The target is a PilZ domain-containing protein from Rhodospirillales, and the sequence shown may be a single domain of it.

Target sequence: MATQEIARNVEQAASGTQEVSSNIIQVTDVSGQSGEAAAQQLEAAEQVKSGIDHMNERLLEIIRDSQDPEYSTRHAMGQRVSVTVGGVVKETTLHFLSMGGGVVLDRGLDVTEGDAFTIDLPDLGPYQASIVAKTEDHTHARLDMDDAEAERLMAFIRALA

Starting binder, a 67-residue minibinder: SKEELKELLKENKENKAFAKKEYRKYMKHLRKQGGKGRKPQKAARKIFRIFMKQFRQIYETIVWLMG

Computed backbone of the complex, before any changes:
């Protein structure tokens, strides 16, 4: 996903929370059915909406003020790689790799957020990594790199261009 | 920053948990009203679905930005 698409998606999310405000008003129209409970739900919904708006605003600021796009750009790899999880070697597809150390793998690795593992990267060899999150489509991880490892990764990715 | 993104991830999880808690509380209240709350239930459910979609999109955006 390109950086511009992420910013657009965050802006669309803010538009979605505007729809919430419209629907909230309709919830409070039901008088005679525990007005106190409806008012509490309205307040809770407004609090949630405010939290969502705040998080989206911070994400847009991070994107706008962020690191060189070169570091965050995901490079399509599509290669089968070996990972070692808890001493067990498994194969998965390396879908994306970023210069900042982002790694996108298959679902189905039977891992939990925070788990440490080793990934054998093409032409680079083994890197330490940890699971960041599992999404609907993929497993996301981040490389735990020292400076030398980071420099080698950067050089490798730049050579792909 | 990575610390900022990790803090946002935690904030997203906390907001999601709060939204779920308040939604369940309100739906439990409406069920006690024996069907009188059908229109408020529909509206509340729609709002809740919008929130859950937003939390998922925020989560995926944070994860993508982290790496």
């Amino acid at each position: 996903m390109a950086t511009q698409e992420i910013a657009r998606n965050v802006e669309q999310a803010a538009s979605g929370t505007q729809e919430v405000s419209s629907n909230i008003i309709q919830v409070t129209d039901v008088s005679g059915q525990s007005g106190e409970a409806a008012a509490q739900q309205l307040e809770a919904a407004e609090q949630v909406k405010s939290g969502i708006d705040h998080m989206n605003e911070r994400l847009l600021e991070i994107i706008r003020d962020s690191q060189d796009p070169e570091y965050s750009t995901r490079h399509a790899m599509g290669q089968r790689v070996s990972v070692t999880v808890g001493g067990v070697v498994k194969e998965t597809t390396l879908h994306f790799l970023s210069m900042g150390g982002g790694v996108v793998l298959d679902r189905g690795l039977d891992v939990t957020e925070g788990d440490a593992f080793t990934i054998d990267l093409p032409d680079l060899g083994p890197y330490q990594a940890s699971i960041v999150a599992k999404t609907e489509d993929h497993t996301h991880a981040r490389l735990d790199m020292d400076d030398a490892e980071a420099e080698r990764l950067m050089a490798f990715i730049r050579a792909l261009a | 920053s990575k610390e900022e993104l990790k803090e946002l991830l935690k904030e997203n999880k906390e907001n999601k948990a709060f939204a779920k808690k308040e939604y369940r509380k309100y739906m439990k209240h409406l069920r006690k009203q024996g069907g009188k709350g059908r229109k408020p239930q529909k509206a509340a459910r729609k709002i809740f679905r919008i929130f859950m979609k937003q939390f998922r999109q925020i989560y995926e955006t944070i994860v993508w930005l982290m790496g």

Everything here is computed, not measured: the structures are predicted, and each verdict on binding comes from how good the predicted interface looks.

The first design combined E to R at position 7, in the binder's first helix, with G to D at position 37, at the start of its second. For this variant, the interface with the target was predicted to bind no differently, so the incumbent stayed as it was. E7 had only grazed the target's R58, and R7 made no steady contact, perhaps because two positive charges repel. Position 37 touched nothing before or after. Nearby, the binder's E4 picked up a salt bridge with R58, without a visible benefit overall.

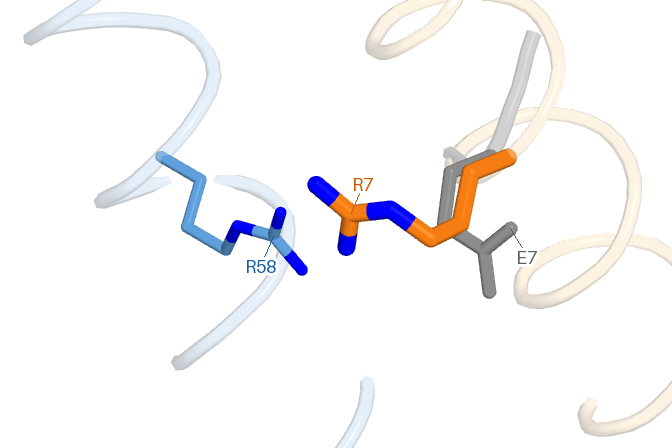
Close-up of E7R near the target's R58, with the old side chain in gray, the new one in orange and the target in blue. Throughout, dashed lines are the polar contacts of just the one model drawn; the text goes by what most predictions agree on, which may be fewer bonds.

Next came T to N at position 61, late in helix 2, and G to S at position 67, the binder's last residue. This variant was predicted to gain affinity for the target, and both mutations were carried forward. N61 traded T61's packing on the target's L59 for packing on I6. S67 lost a backbone pairing with V103, but its side chain now hydrogen-bonded to R74 and H140, and its backbone to R74 and R142. A small polar side chain plausibly suits that polar corner better than glycine, which has none, though the two mutations can't be separated.

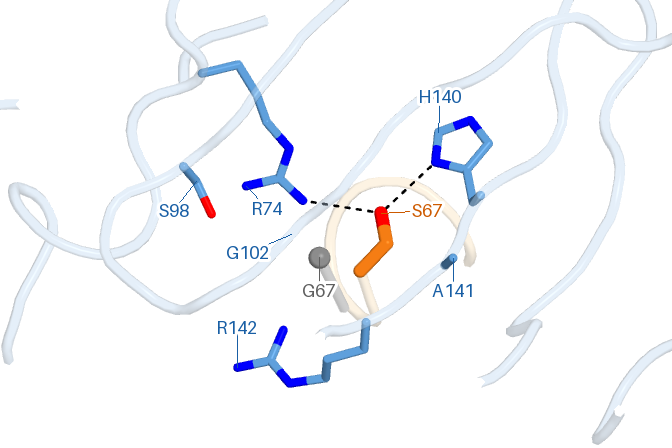
Close-up of G67S, with the target's R74, H140 and R142 among the residues drawn.

The third design changed N to R at position 15 in helix 1, plus I to E at position 47 and I to V at position 58, both in helix 2. Bottom line on the trio: predicted binding unaffected, and the incumbent held. R15 kept N15's contact with the target's M55 and added G51. V58, a smaller side chain, kept M55 but lost I52 and N56. E47 gave up N23, I24 and V27, kept V20, and gained a hydrogen bond to Q41. That polar contact may have offset the lost greasy packing.

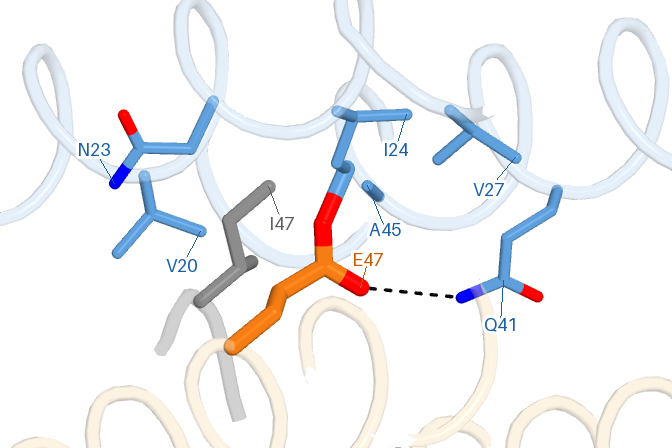
Close-up of I47E, with the target's V20, N23, I24, V27 and Q41 among the residues drawn.

Position 47 changed again, this time I to Q, alongside I to T at position 62, also in helix 2. Predicted affinity for this variant went up, and both mutations joined the incumbent. Q47 kept only V27 of the four target residues I47 had packed against, and hydrogen-bonded to the target's Q41. T62, like I62 before it, just grazed L59. Since E47 had made the same hydrogen bond without a gain, the contacts don't fully explain this result.

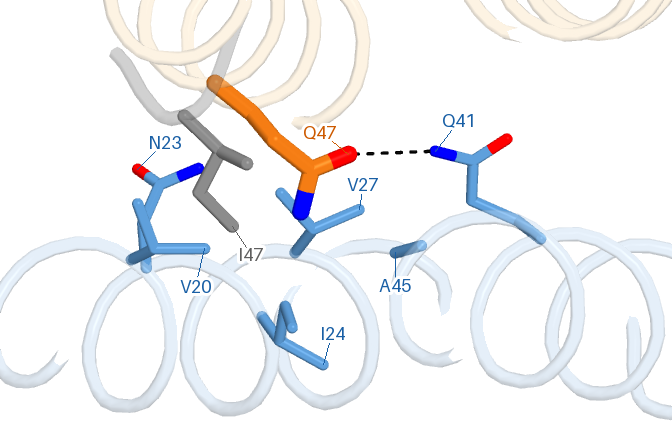
Close-up of I47Q, with the target's V20, N23, I24, V27 and Q41 among the residues drawn.

Then K to L at position 39, near the start of helix 2, was paired with L to M at position 65, near its end. For this variant, the interface was predicted to bind worse, and neither mutation was kept. K39 had no steady contact, and L39 merely brushed the target's V30. L65 had packed on I6 and I63, while M65 held only I63. Losing a hydrophobic contact may have hurt, but the change is small and the blame can't be assigned.

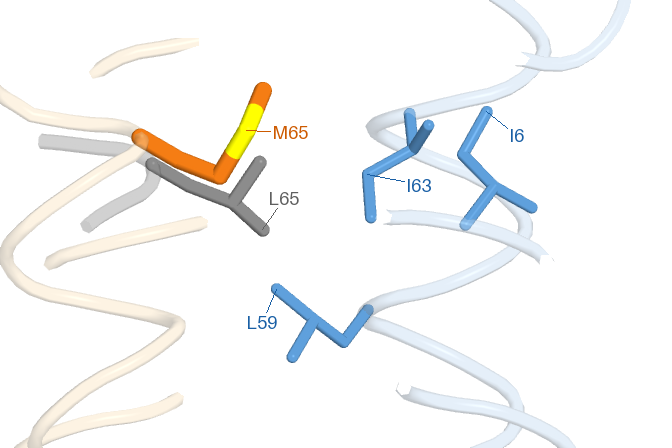
Close-up of L65M, with the target's I6, L59 and I63 drawn.

The next design altered the start of the binder: S to R at position 1, L to K at position 5 and L to E at position 8. It was predicted to lose affinity for the target by a large margin, and the incumbent was unchanged. In the incumbent, L5 packed on the target's I62, and L8 on M55, R58 and L59, while S1 only skimmed I62. The model could not place the new variant on the target with any confidence, so it has no new contacts to read. A likely reason is that charged side chains fit poorly against such a hydrophobic patch.

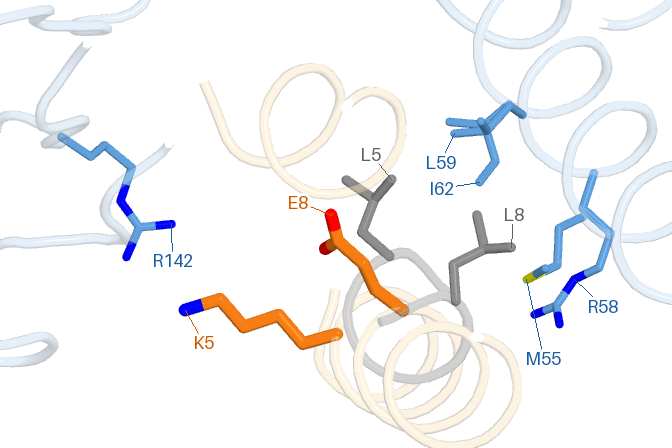
Close-up of L8E and L5K, laid onto the earlier design's pose, with the target's M55, R58, L59 and I62 among the residues drawn.

F to M at position 18 in helix 1 was tried with Q to E at position 47 and I to Y at position 50, both in helix 2. Bottom line on this set: no predicted change in binding, and the incumbent stayed. M18 kept the target's Q47 and V48 but lost A44. E47 held the hydrogen bond to Q41 and swapped V27 for I24. Y50 was the most altered: its side chain hydrogen-bonded to the backbone of A13, G16 and T17, while contact with E19 disappeared. These gains and losses may simply have balanced.

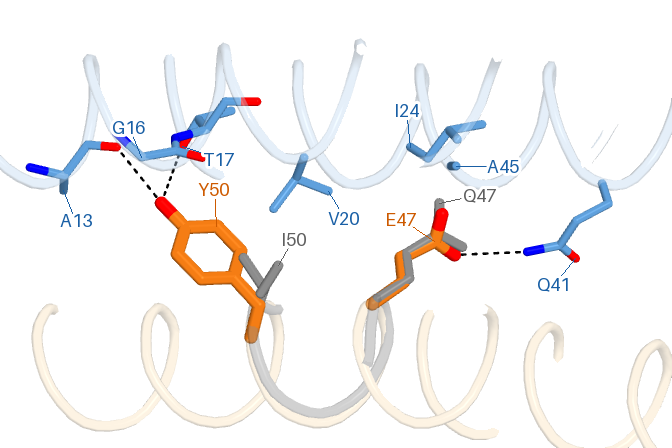
Close-up of I50Y and Q47E, with the target's A13, G16, T17, I24 and Q41 among the residues drawn.

Another combination put E to Y at position 11 and N to L at position 12, both in helix 1, with Q to S at position 57 in helix 2. Predicted affinity for this variant went down, and the incumbent held. E11 had hydrogen-bonded to the target's H54 and packed on M55; Y11 packed on both, and on G51, but without the hydrogen bond. L12 still touched M55, as N12 had, and position 57 made only glancing contact either way. The bulkier tyrosine may have fitted less well, though three mutations share the result.

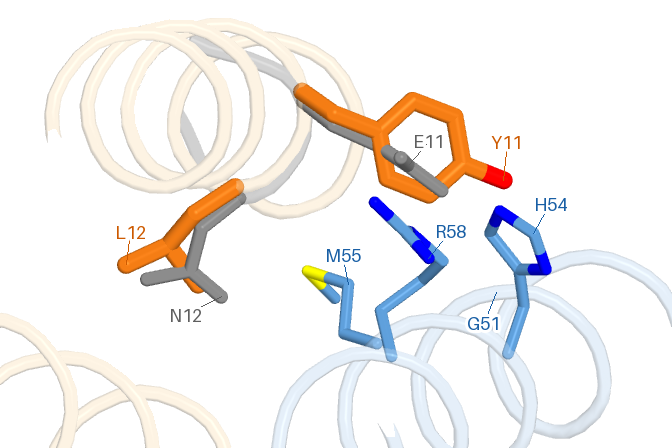
Close-up of E11Y and N12L, with the target's G51, H54, M55 and R58 drawn.

Two helix 1 positions were revisited with L to F at position 8 and E to I at position 11. For this variant, the interface was predicted to bind worse, so neither was adopted. F8 kept the target's M55, R58 and L59 and even reached I62. I11 kept M55 but, being purely hydrocarbon, lost the hydrogen bond to H54. The binder's L5 and E4 also came away from I62. The larger ring at position 8 may have disturbed its neighbors, an inference the pairing leaves open.

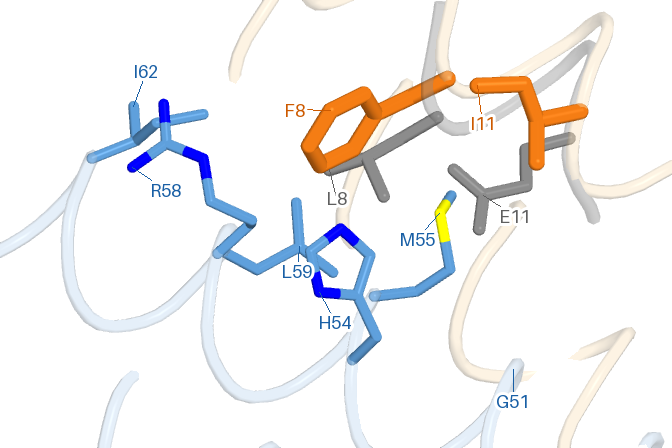
Close-up of L8F and E11I, with the target's H54, M55, R58, L59 and I62 among the residues drawn.

In helix 2, A to L at position 43 was combined with N to W at position 61. This variant was predicted to lose affinity for the target, and the incumbent remained. L43 packed on the target's V27 just as A43 had. W61 kept I6 and V10 and added N9 and L59, so it touched more, not less. Elsewhere, the binder's Y26 and Q47 lost V27. The contacts don't really explain the drop; extra bulk may carry a cost they don't show.

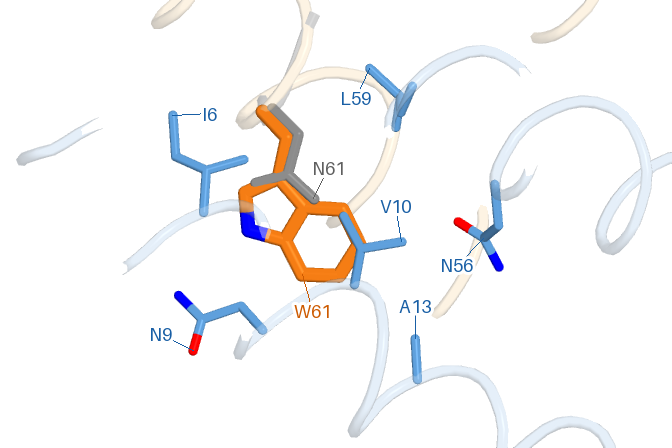
Close-up of N61W, with the target's I6, N9, V10 and L59 among the residues drawn.

Next, L to M at position 8 in helix 1 was joined by L to R at position 65 in helix 2. Bottom line on the pair: poorer predicted binding, and no change of incumbent. M8 kept all three of L8's target contacts and added I62. R65 kept I63 and hydrogen-bonded to S72, but lost I6, as M65 had. A charged side chain is probably a poor match for that hydrophobic spot, although M8 can't be cleared.

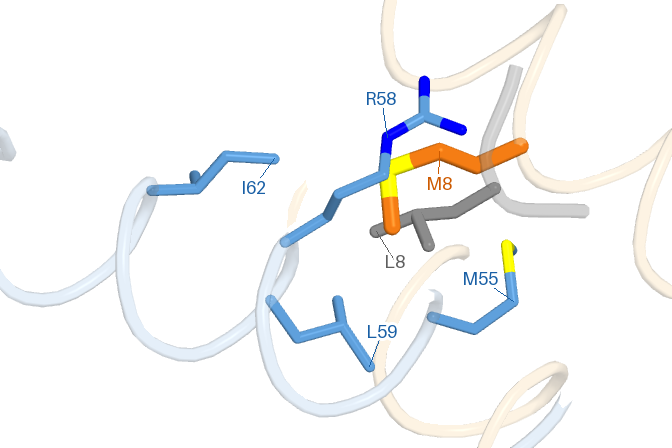
Close-up of L8M, with the target's M55, R58, L59 and I62 drawn.

Three mutations followed: L to K at position 9 and E to S at position 22, both in helix 1, and V to A at position 63 in helix 2. Predicted affinity for this variant went up, and all three were carried forward. L9 had made no steady contact, whereas K9 formed a salt bridge with the target's E113, a natural match of opposite charges. S22 only grazed Q41 and A44, where E22 had packed on A44. A63 kept H140 but lost A133 and T135. The new salt bridge is the likeliest help, though nothing isolates it.

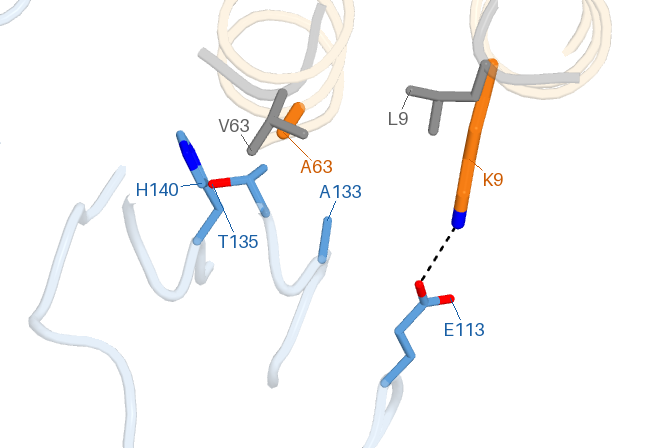
Close-up of V63A and L9K, with the target's E113, A133, T135 and H140 drawn.

N to L at position 15 in helix 1 was then tried with W to M at position 64, near the end of helix 2. For this variant, the interface was predicted to bind worse, and the incumbent stayed. W64 had packed on the target's I6, R74, S98, G102 and V104, with its side chain hydrogen-bonded to the backbone of S72. M64 kept only I6. L15 moved from M55 to V48 and G51. Methionine can't replace tryptophan's broad ring or its polar NH, which may account for much of the loss.

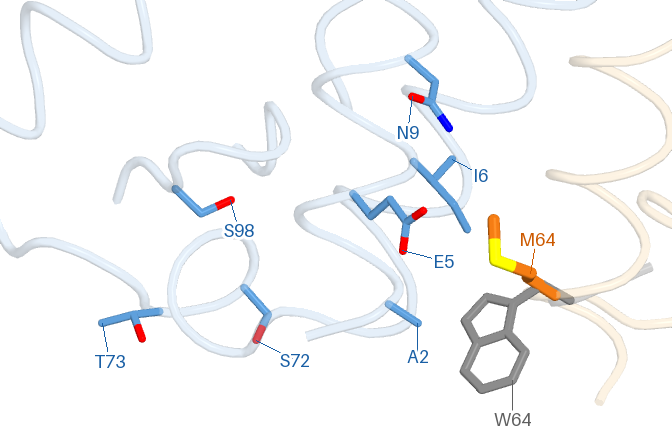
Close-up of W64M, with the target's I6, S72 and S98 among the residues drawn.

A further design carried K to L at position 9 and S to A at position 22 in helix 1, plus W to Y at position 64 in helix 2. It was predicted to lose affinity for the target, and by a lot, so the incumbent held. L9 gave up the salt bridge with the target's E113, while A22 grazed the same residues as S22. Y64 packed on A2 and I6 but lost W64's other contacts, including the hydrogen bond to S72. Tyrosine is aromatic but smaller, so size may matter here, alongside the lost charge pair.

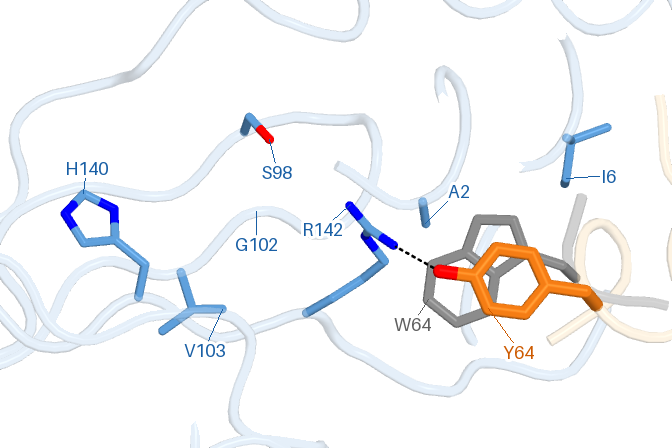
Close-up of W64Y, with the target's A2, I6, S98 and G102 among the residues drawn.

Positions 8 and 11 came up again, with L to I and E to L. Bottom line on this pair: predicted binding unaffected, and the incumbent was kept. I8 packed on the target's M55, R58 and L59 exactly as L8 had, as might be expected from a side chain of the same size and greasiness. L11 kept M55 but lost the hydrogen bond to H54, which suggests that bond is not essential by itself.

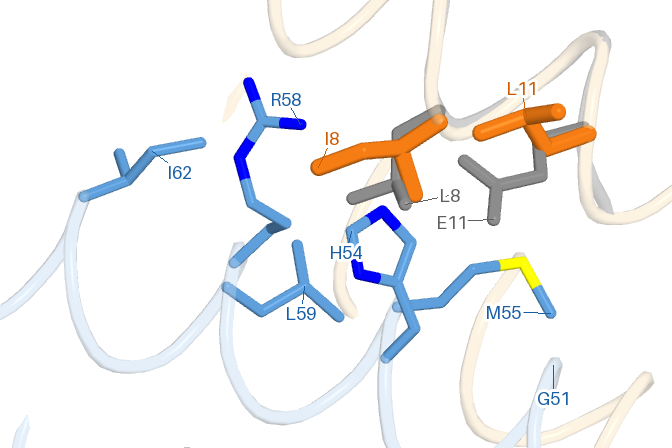
Close-up of L8I and E11L, with the target's H54, M55, R58 and L59 among the residues drawn.

The last design paired F to M at position 18 in helix 1 with E to D at position 60 in helix 2. Predicted affinity for this variant went down sharply, and the incumbent survived. E60 had hydrogen-bonded to the target's T135, H138 and H140; D60 only packed on T135. Aspartate has the same charge but is shorter, so it may not reach. M18 kept V48 but lost A44 and Q47, and the binder's K16 and K46 lost their salt bridges with E136 and E19.

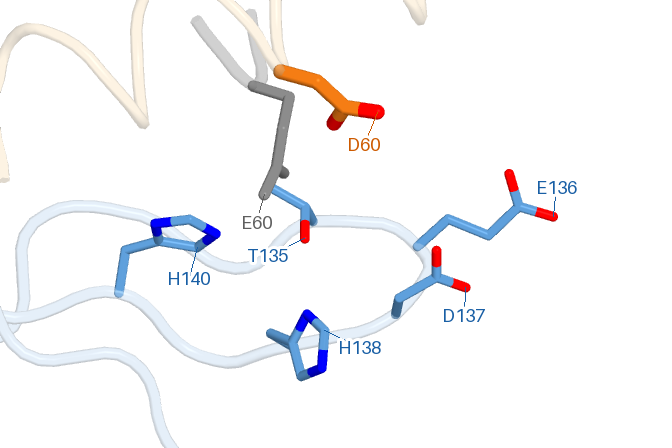
Close-up of E60D, with the target's T135, H138 and H140 among the residues drawn.

The overall best was therefore the design that brought in K9, S22 and A63 on top of N61, S67, Q47 and T62. It was predicted to bind far better than the starting binder.

Final binder: SKEELKELKKENKENKAFAKKSYRKYMKHLRKQGGKGRKPQKAARKQFRIFMKQFRQIYENTAWLMS

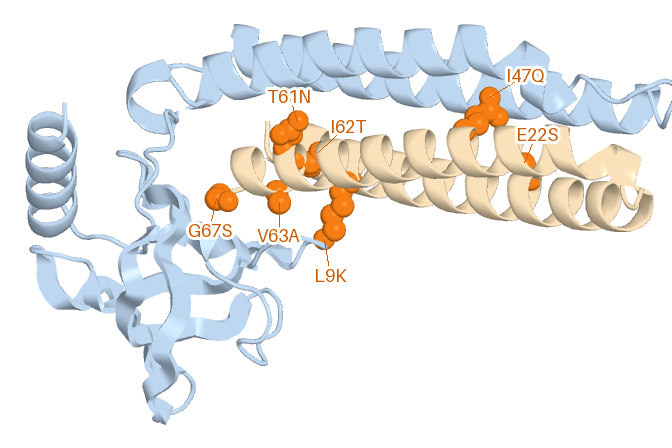
The whole final complex, with the target in pale blue, the binder in pale orange and the side chains that differ from the start as orange spheres.

What does this target want from a binder? The predictions favor a compact aliphatic residue at position 8, leucine or isoleucine, against the target's M55, R58 and L59. Charge at positions 5 and 8 is best avoided, and F or M at position 8 appeared only in weaker designs. Position 64 favors tryptophan: both replacements came with losses, though never alone. Position 65 favors leucine, against I6 and I63. At position 60, glutamate looks better than the shorter aspartate, facing T135, H138 and H140.

Around the edges, polar and charged side chains seem useful where they have a partner: lysine at position 9 opposite E113, and serine at position 67 near R74 and H140. Glutamine at position 47 came with a gain, and glutamate there was tolerated. Position 11 accepted leucine in one pairing, but tyrosine and isoleucine arrived with losses. Asparagine looks preferable to bulky tryptophan at position 61. Most of these mutations were tested in company, so treat them as leads, not rules.